User: The target is a TetR family transcriptional regulator: MGIKERRDVEKEEMKKKIMDAAIEVIEQEGYEKLSIRKIAAKIEYSPTTIYLYYKDKAEIITDMSDQLYNKVMGDVVAVLNKEAASPVDKQVHDSLCVFIKGLCSEPEMVKAVMHSGINVIFANDSIGKPTNPGIDMLDHLVSNGITQKVFKPGIENNSWMIVSASLGFVLSSFGSQLYLLDNFHKHVDDFVDILMGGIRQ

The starting binder is a nanobody, numbered sequentially along its chain, as is the target: QWQLVESGGGLVQAGGSLRLSCTASGFTLSDYIMGWYRQTAGNEREWVAFIFPGGYTLYADSVKGRFTISRDNAKNTVYLQMNSLKPEDTAVYYCATTGRTRGSGSSWGQGTPVTVSS

Structure prediction before any mutation:
Amino acid sequence: MGIKERRDVEKEEMKKKIMDAAIEVIEQEGYEKLSIRKIAAKIEYSPTTIYLYYKDKAEIITDMSDQLYNKVMGDVVAVLNKEAASPVDKQVHDSLCVFIKGLCSEPEMVKAVMHSGINVIFANDSIGKPTNPGIDMLDHLVSNGITQKVFKPGIENNSWMIVSASLGFVLSSFGSQLYLLDNFHKHVDDFVDILMGGIRQ
Amino acid sequence: QWQLVESGGGLVQAGGSLRLSCTASGFTLSDYIMGWYRQTAGNEREWVAFIFPGGYTLYADSVKGRFTISRDNAKNTVYLQMNSLKPEDTAVYYCATTGRTRGSGSSWGQGTPVTVSS
Repeated sequence: MGIKERRDVEKEEMKKKIMDAAIEVIEQEGYEKLSIRKIAAKIEYSPTTIYLYYKDKAEIITDMSDQLYNKVMGDVVAVLNKEAASPVDKQVHDSLCVFIKGLCSEPEMVKAVMHSGINVIFANDSIGKPTNPGIDMLDHLVSNGITQKVFKPGIENNSWMIVSASLGFVLSSFGSQLYLLDNFHKHVDDFVDILMGGIRQ
Repeated sequence: QWQLVESGGGLVQAGGSLRLSCTASGFTLSDYIMGWYRQTAGNEREWVAFIFPGGYTLYADSVKGRFTISRDNAKNTVYLQMNSLKPEDTAVYYCATTGRTRGSGSSWGQGTPVTVSS
């Protein structure tokens, strides 16, 4: 490992420390209480040091959004790998359940990302040009199901609507803290069954 | 700074093969969804293939069975192996990562042109 590579590793380690502190502040106190000063105090650095890595808390929220997306999509991909030989409607059903449960396991992060105004449906691009691989993946699964006559024709590019409905369920569950109920997983399954009823042939 | 650099484009005859490479710096590419897109003149970029952190791959129908996306984590590089190339595959190919640029970085490469002649 050369000198430049060592410095890059040290920079990445510092960004991770800052991010972990930010997540902890949000989990304990909520997004509104997050500040560069609180992060700096939590990891025992100066605010000036934090500013070397992030210009403001909006940049930190952007990294947090990426971390959350990658974590949840990793769980979805794990399910799809496990179910590669399963019927496509089971693949879609279980993927949506894992997506919803993954987001609901991070209520303060999801609320923080949503409060920031980041467009979580088309996060990488302006509206009208999707660059969301998760939506592209779901469109592909739905298209395969239409070809197999498992799903209704005419919905080939409507996966963003399914995701939007799923996000609506997630946000609604935060207001009533439904994710704390013993039967929450059944509520997620029931909700996804409603969605699947709308797309199955 | 996040940076993606594509290489391996060129001129190839129909039925031939070509391997594109995309090397990432400033981040660990296996932590993100990596993808290949392509663009012909006057058209929007279209996705070609994705590789997810857990190794799952996804292909556009137009390239399924002919193209293979893979990665080498030790080299922080993602590849696109393109076989049985057709003139319709002629495009500028772009590598991209999940989501969002951070500061002065870019989530897209600058592109590598591929021309498939009959």

Where does it sit?

Expert: On a mostly helical surface. Binder Ile33 in CDR1 and Phe50, Phe52, Tyr56 and Leu58 in CDR2 cover a hydrophobic patch formed by target Tyr69, Met73, Val77, Pro133 and Met137, bordered by polar Asp66, Asn70, Asn81 and Asp136. All structures and binding effects here are computed, not measured.

User: Do Asp31 to Thr, Thr101 to Leu and Arg102 to Tyr in the binder leave binding intact?

Expert: Yes, and predicted binding improves greatly. Binder residue 31 loses its backbone hydrogen bond to target Asn70, residue 102 loses its salt bridge to target Asp66, and residue 101 still has no lasting partner. However, the binder shifts: its Ile33 backbone now bonds to Asn70, while its Phe52 and Tyr56 reach target Pro133 and Met137, respectively. This reseating may explain the gain, though no single substitution can be credited. The mutant becomes the parent sequence, on which new substitutions are made.

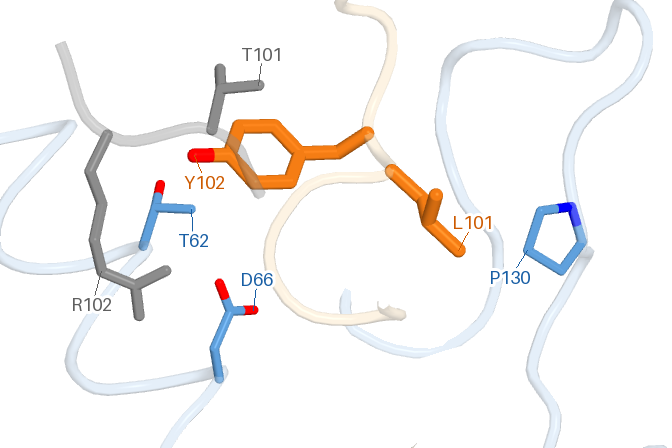
Arg102 to Tyr and Thr101 to Leu near target Thr62, Asp66 and Pro130, with old side chains gray, new ones orange and target residues blue. In every panel, a dashed line is a polar contact in that particular model; some don't hold up in repeat predictions, and the text doesn't count them.

User: Is complex formation favoured or disfavoured by Phe27 to His?

Expert: Favoured, in the prediction. Phenylalanine at this CDR1 position has no stable contact, whereas histidine hydrogen-bonds to target Glu12. A ring that can donate a hydrogen bond probably suits the carboxylate better. His27 joins the parent sequence.

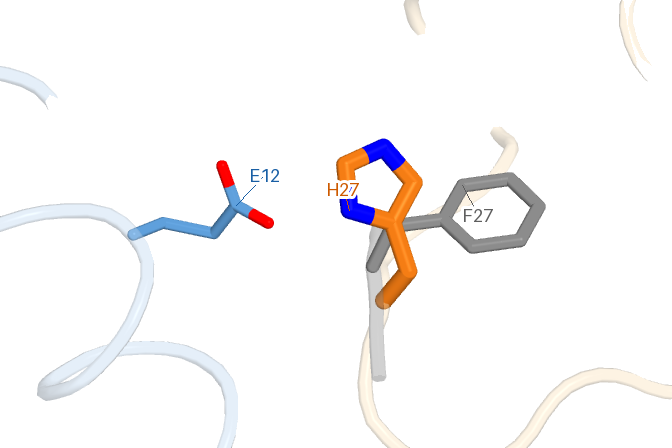
Phe27 to His beside target Glu12.

User: Is binding enhanced by Tyr56 to Phe with Leu58 to Tyr?

Expert: No, predicted binding is greatly diminished. Binder Tyr58 leaves target Asp136 and His140 for the Val77, Leu80 and Met137 patch that binder Tyr56 covers in the parent sequence, while Phe56 moves to target Gly74. The binder's His27 and Ile33 lose their hydrogen bonds, suggesting that rearranging CDR2 pulls CDR1 out of place. Neither substitution is kept.

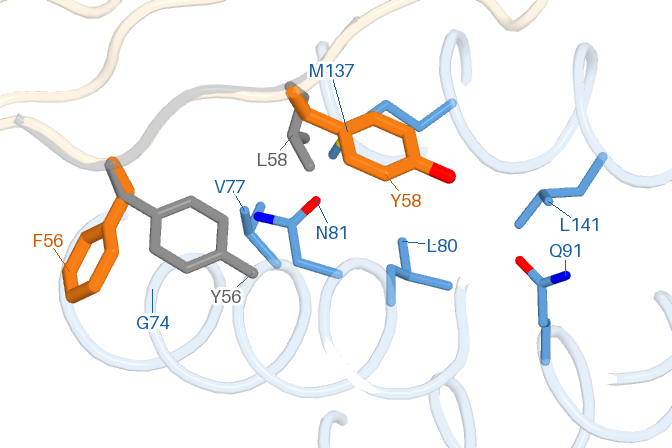
Leu58 to Tyr and Tyr56 to Phe near target Gly74, Val77, Leu80 and Met137.

User: Would you expect Arg100 to Gln with Leu101 to Thr to destabilise the complex?

Expert: Yes, it is likely much less stable, so both are dropped. Binder Gln100 gains a backbone hydrogen bond to target Asp66, which arginine only grazes, and residue 101 remains unengaged. But the binder shifts and its Gly54 backbone loses a hydrogen bond to target Asn81, possibly the greater cost.

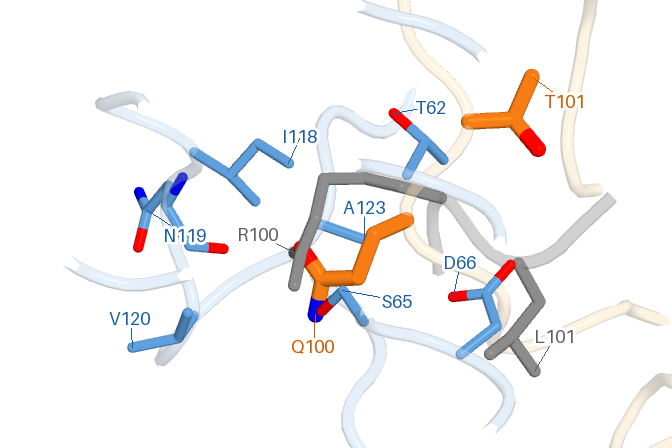
Arg100 to Gln and Leu101 to Thr near target Ser65, Asp66 and Val120.

User: Does Arg100 to Trp leave binding intact?

Expert: Yes, predicted binding is essentially untouched. Unlike arginine, tryptophan nestles against target Ser65, Tyr69, Phe99, Leu103 and Val120 and hydrogen-bonds to the Ser65 backbone. An indole suits such a largely hydrophobic pocket, so the contacts do not explain the lack of gain. The parent sequence stays.

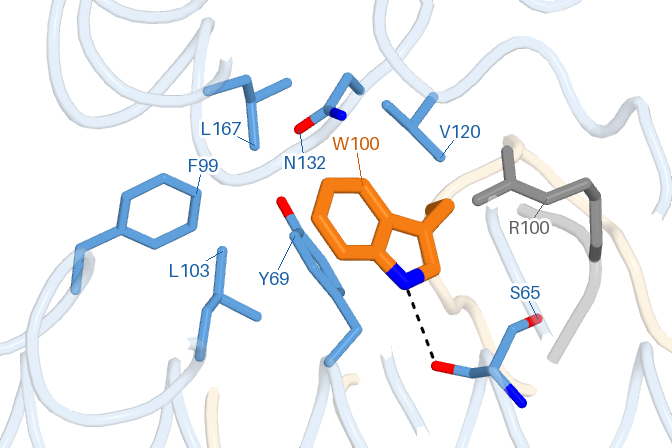
Arg100 to Trp among target Ser65, Tyr69, Phe99, Leu103 and Val120.

User: Do Tyr32 to Phe, Phe52 to Val and Gly99 to Ala favour or disfavour complex formation?

Expert: They are predicted to disfavour it strongly, and are discarded. Binder Phe52 spans target Met73, Val77, Pro133 and Met137, while valine reaches only Gly74 and Val77. Binder residue 32 moves from target Asn70 to Asp66, which the new alanine merely brushes, and binder Gly54 loses its hydrogen bond. Reduced hydrophobic coverage is a plausible cause, but the effects cannot be separated.

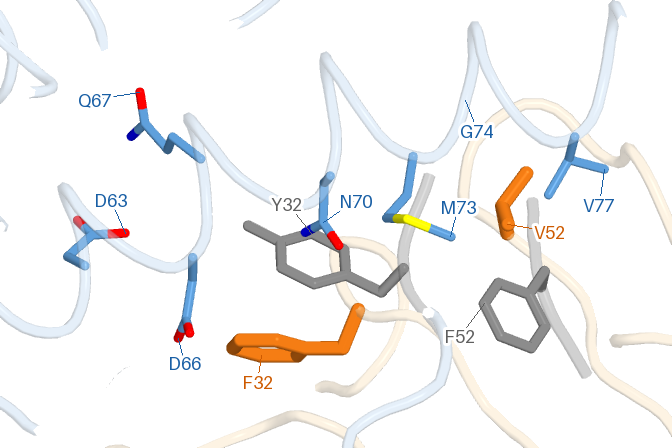
Phe52 to Val and Tyr32 to Phe near target Asp66, Asn70, Gly74 and Val77.

User: Is binding enhanced by Gly54 to Ser?

Expert: No, predicted binding falls sharply, and glycine stays. Its backbone bonds to target Asn81, but the mutant cannot be placed reliably, so serine's contacts are unknown. This CDR2 turn may need glycine's small size or unusual backbone angles.

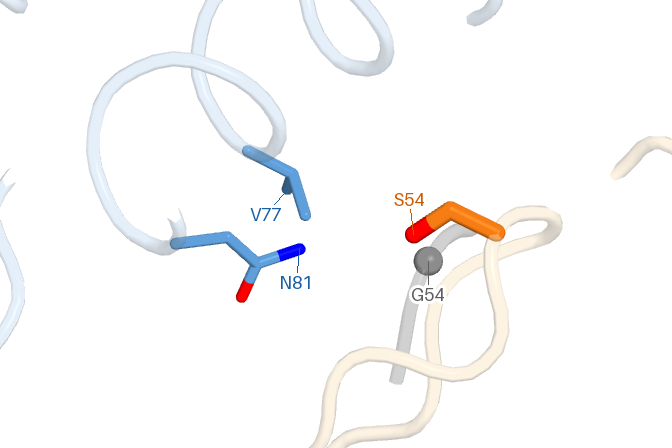
Gly54 to Ser near target Val77 and Asn81.

User: Would you expect Phe52 to Leu, Leu58 to Ile and Leu101 to Lys to destabilise the complex?

Expert: No, stability likely stays the same, although the binder sits differently. Its Leu52 retains target Met73 and Val77, its Ile58 trades target Asp136 and His140 for Val77 and Leu80, and its Lys101 picks up target Thr62. Sizeable aliphatic residues can apparently cover this patch too. The parent sequence is unchanged.

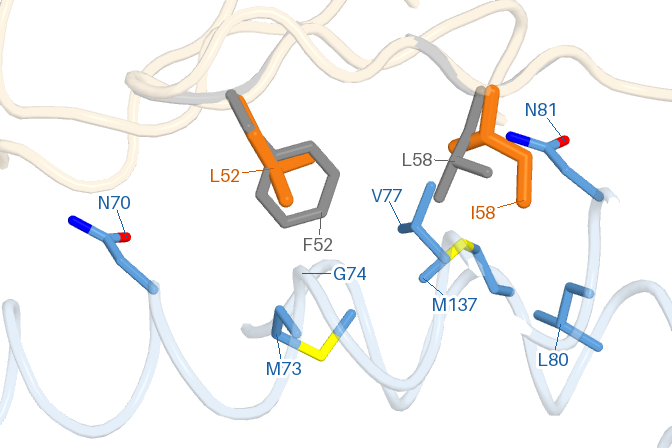
Phe52 to Leu and Leu58 to Ile near target Met73, Val77, Leu80 and Met137.

User: Do Ile33 to Val and Ser104 to Leu leave binding intact?

Expert: No, they severely impair predicted binding, and neither is kept. Binder Val33 holds on to target Asn70, Met73 and Pro133 but, a carbon shorter, misses Tyr69. Binder residue 104 loses a faint contact with target Thr62. The lost hydrophobic packing seems the likelier cause, though it is not isolated.

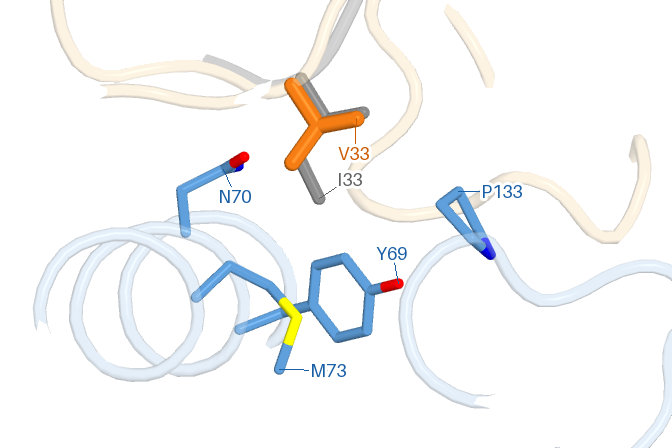
Ile33 to Val among target Tyr69, Asn70, Met73 and Pro133.

User: Is complex formation favoured or disfavoured by Gly99 to Met?

Expert: Neither; modelled formation is unaffected, so glycine remains. Methionine adds a contact with target Asp66, as does binder Tyr32, but nonpolar packing against a charged residue probably offers little.

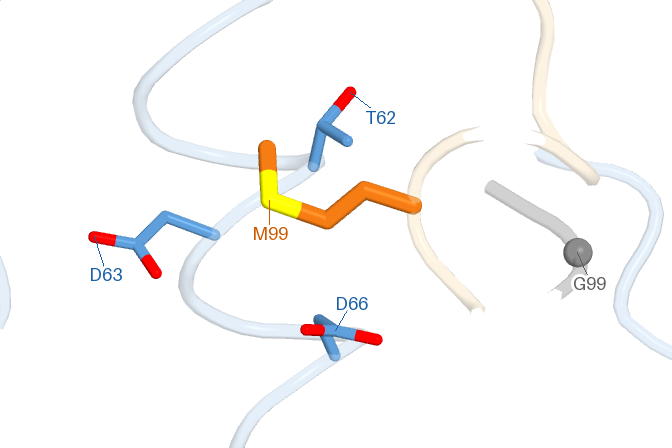
Gly99 to Met near target Thr62, Asp63 and Asp66.

User: Is binding enhanced by Leu58 to Met, Arg100 to His and Leu101 to His?

Expert: No, it is predicted to be much weaker, and all are dropped. Binder residue 58 loses target Asp136, binder His100 leans on target Ala123, and binder His101 only skims the surface. The binder shifts and its Gly54 again parts from target Asn81, which may contribute.

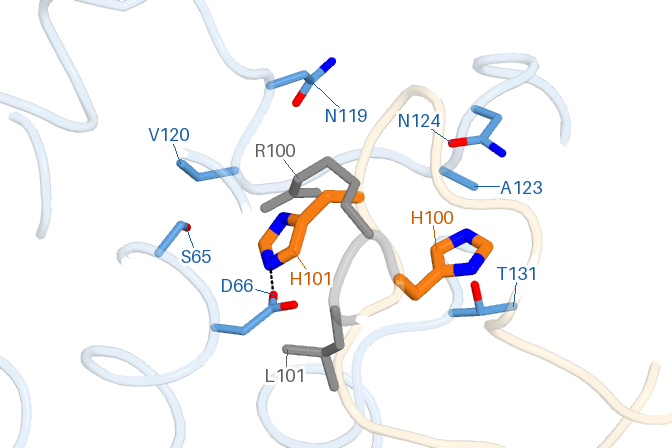
Arg100 to His and Leu101 to His near target Asp66, Asn119 and Ala123.

User: Would you expect Arg100 to Trp with Tyr102 to Arg to destabilise the complex?

Expert: No, the complex is likely stabilised. Both old residues hardly reach target Asp66. Binder Trp100 fills the pocket of target Tyr69, Leu103, Val120 and Leu167, with hydrogen bonds to Ser65, Asp66 and Asn132. Binder Arg102 pairs backbones with target Thr131 and forms a salt bridge with Asp136. Since tryptophan alone is neutral, arginine makes the difference in this setting, perhaps by fastening CDR3 beside the pocket. Both enter the parent sequence.

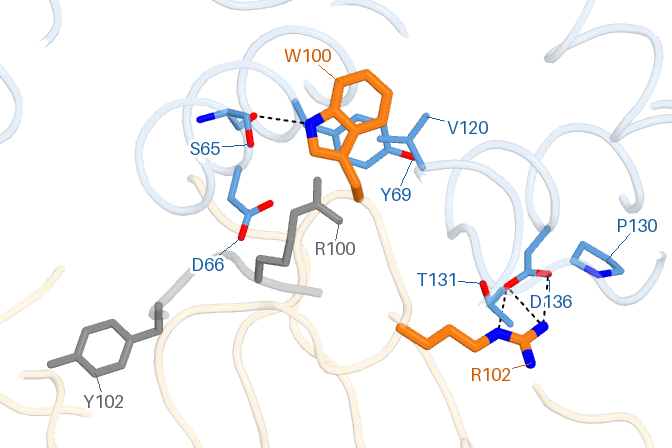
Arg100 to Trp and Tyr102 to Arg near target Tyr69, Val120, Thr131 and Asp136.

User: Do Phe52 to Gly and Gly55 to Leu leave binding intact?

Expert: No, predicted binding is badly impaired, and neither is retained. Binder residue 52 loses all its hydrophobic packing, residue 55 loses its light touch on target Val77, and the binder adopts another orientation. Removing the central ring probably matters, though leucine could also strain the turn.

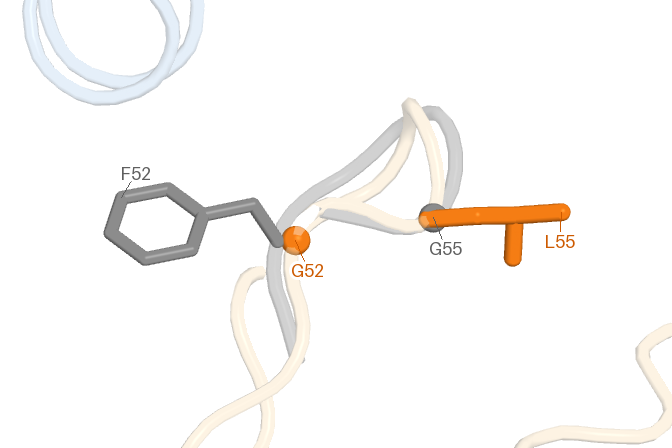
Phe52 to Gly and Gly55 to Leu, with no target residue close enough to draw.

User: Do Leu58 to Trp and Gly99 to Tyr favour or disfavour complex formation?

Expert: They strongly disfavour it in the prediction, so the parent sequence stands. Binder Trp58 exchanges target Asp136 and His140 for Leu80, while binder Tyr99 only grazes target Asp66. The binder's Ile33 loses its bond to target Asn70, and its Phe52 leaves target Pro133. The added bulk may lever the core out of position.

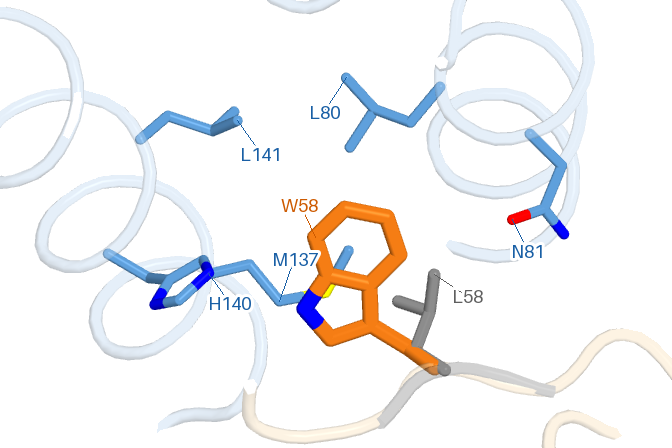
Leu58 to Trp near target Leu80, Met137 and His140.

User: Is binding enhanced by Arg102 to Phe?

Expert: No, predicted binding is diminished. Phenylalanine rests against target Ile118, giving up the Asp136 salt bridge and Thr131 backbone pairing, and binder Thr98 loses its backbone bond to target Asn70. This supports a polar anchoring role for arginine, which stays.

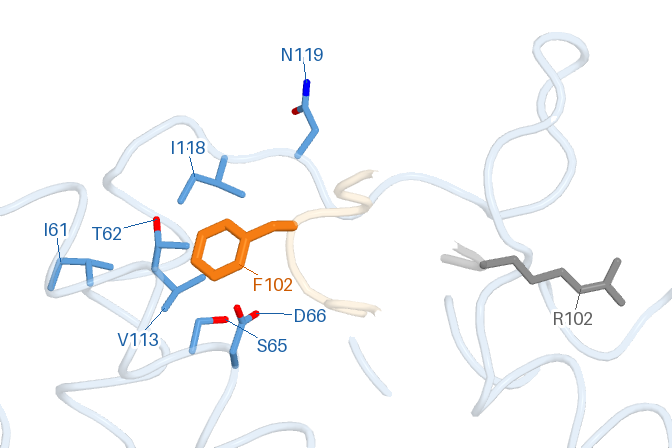
Arg102 to Phe near target Thr62, Asp66 and Ile118.

User: Would you expect Gly26 to Lys, Leu101 to Met and Ser106 to Thr to destabilise the complex?

Expert: No, stability likely stays the same, and none is adopted. Binder Met101 extends beyond leucine's partner, target Val120, to Ile121, Ala123, Thr131 and Asn132. Binder Lys26 brushes target Asp8 and Lys11, and binder residue 106 remains free. Binder His27 loses its bond to target Glu12, so gains and losses may cancel.

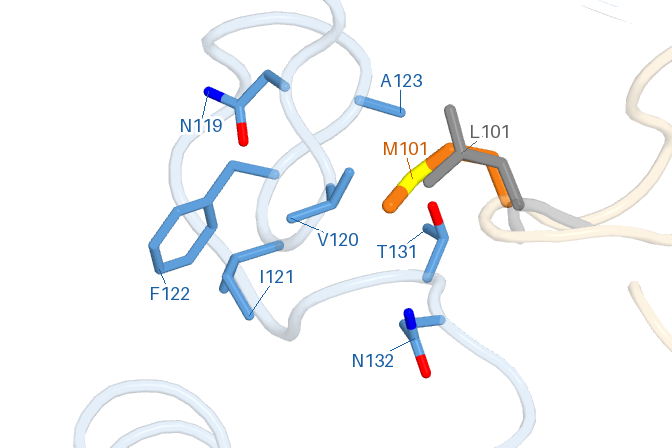
Leu101 to Met near target Val120, Ile121, Ala123, Thr131 and Asn132.

User: Which design is best overall?

Expert: The one carrying Phe27 to His, Asp31 to Thr, Arg100 to Trp and Thr101 to Leu, with Arg102 restored. It is predicted to bind far better than the start, with a confidently modelled interface: QWQLVESGGGLVQAGGSLRLSCTASGHTLSTYIMGWYRQTAGNEREWVAFIFPGGYTLYADSVKGRFTISRDNAKNTVYLQMNSLKPEDTAVYYCATTGWLRGSGSSWGQGTPVTVSS

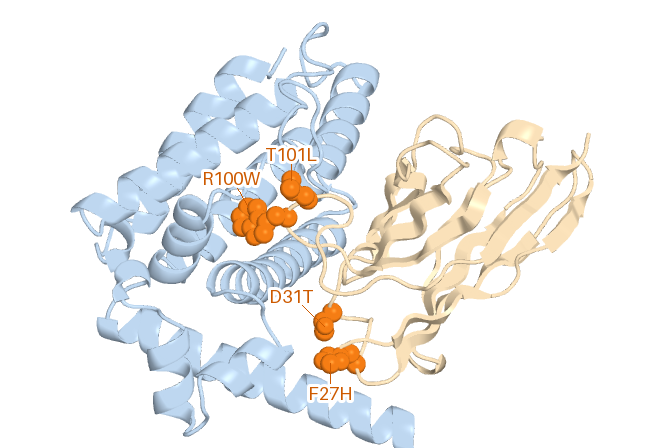
The final complex, with the target pale blue, the binder pale orange and side chains that differ from the start as orange spheres.

User: What does this target want from a binder?

Expert: The predictions favour a closely fitted hydrophobic core: binder Ile33 against target Tyr69, Met73 and Pro133, a large nonpolar residue at binder position 52, and binder Tyr56 and Leu58 around target Met137. Around it they favour hydrogen bonds from binder His27 to target Glu12, and from the binder's Ile33 and Gly54 backbones to target Asn70 and Asn81. In CDR3, they favour Trp100 in the hydrophobic pocket together with Arg102 reaching target Asp136.

They argue against serine at binder position 54 and, alongside Trp100, an aromatic residue at 102. Shrinking 33, cutting 52 down to valine or glycine, and putting a large ring at 58 also look unfavourable, though that evidence comes from combined substitutions. Extra contacts alone do not ensure better predicted binding.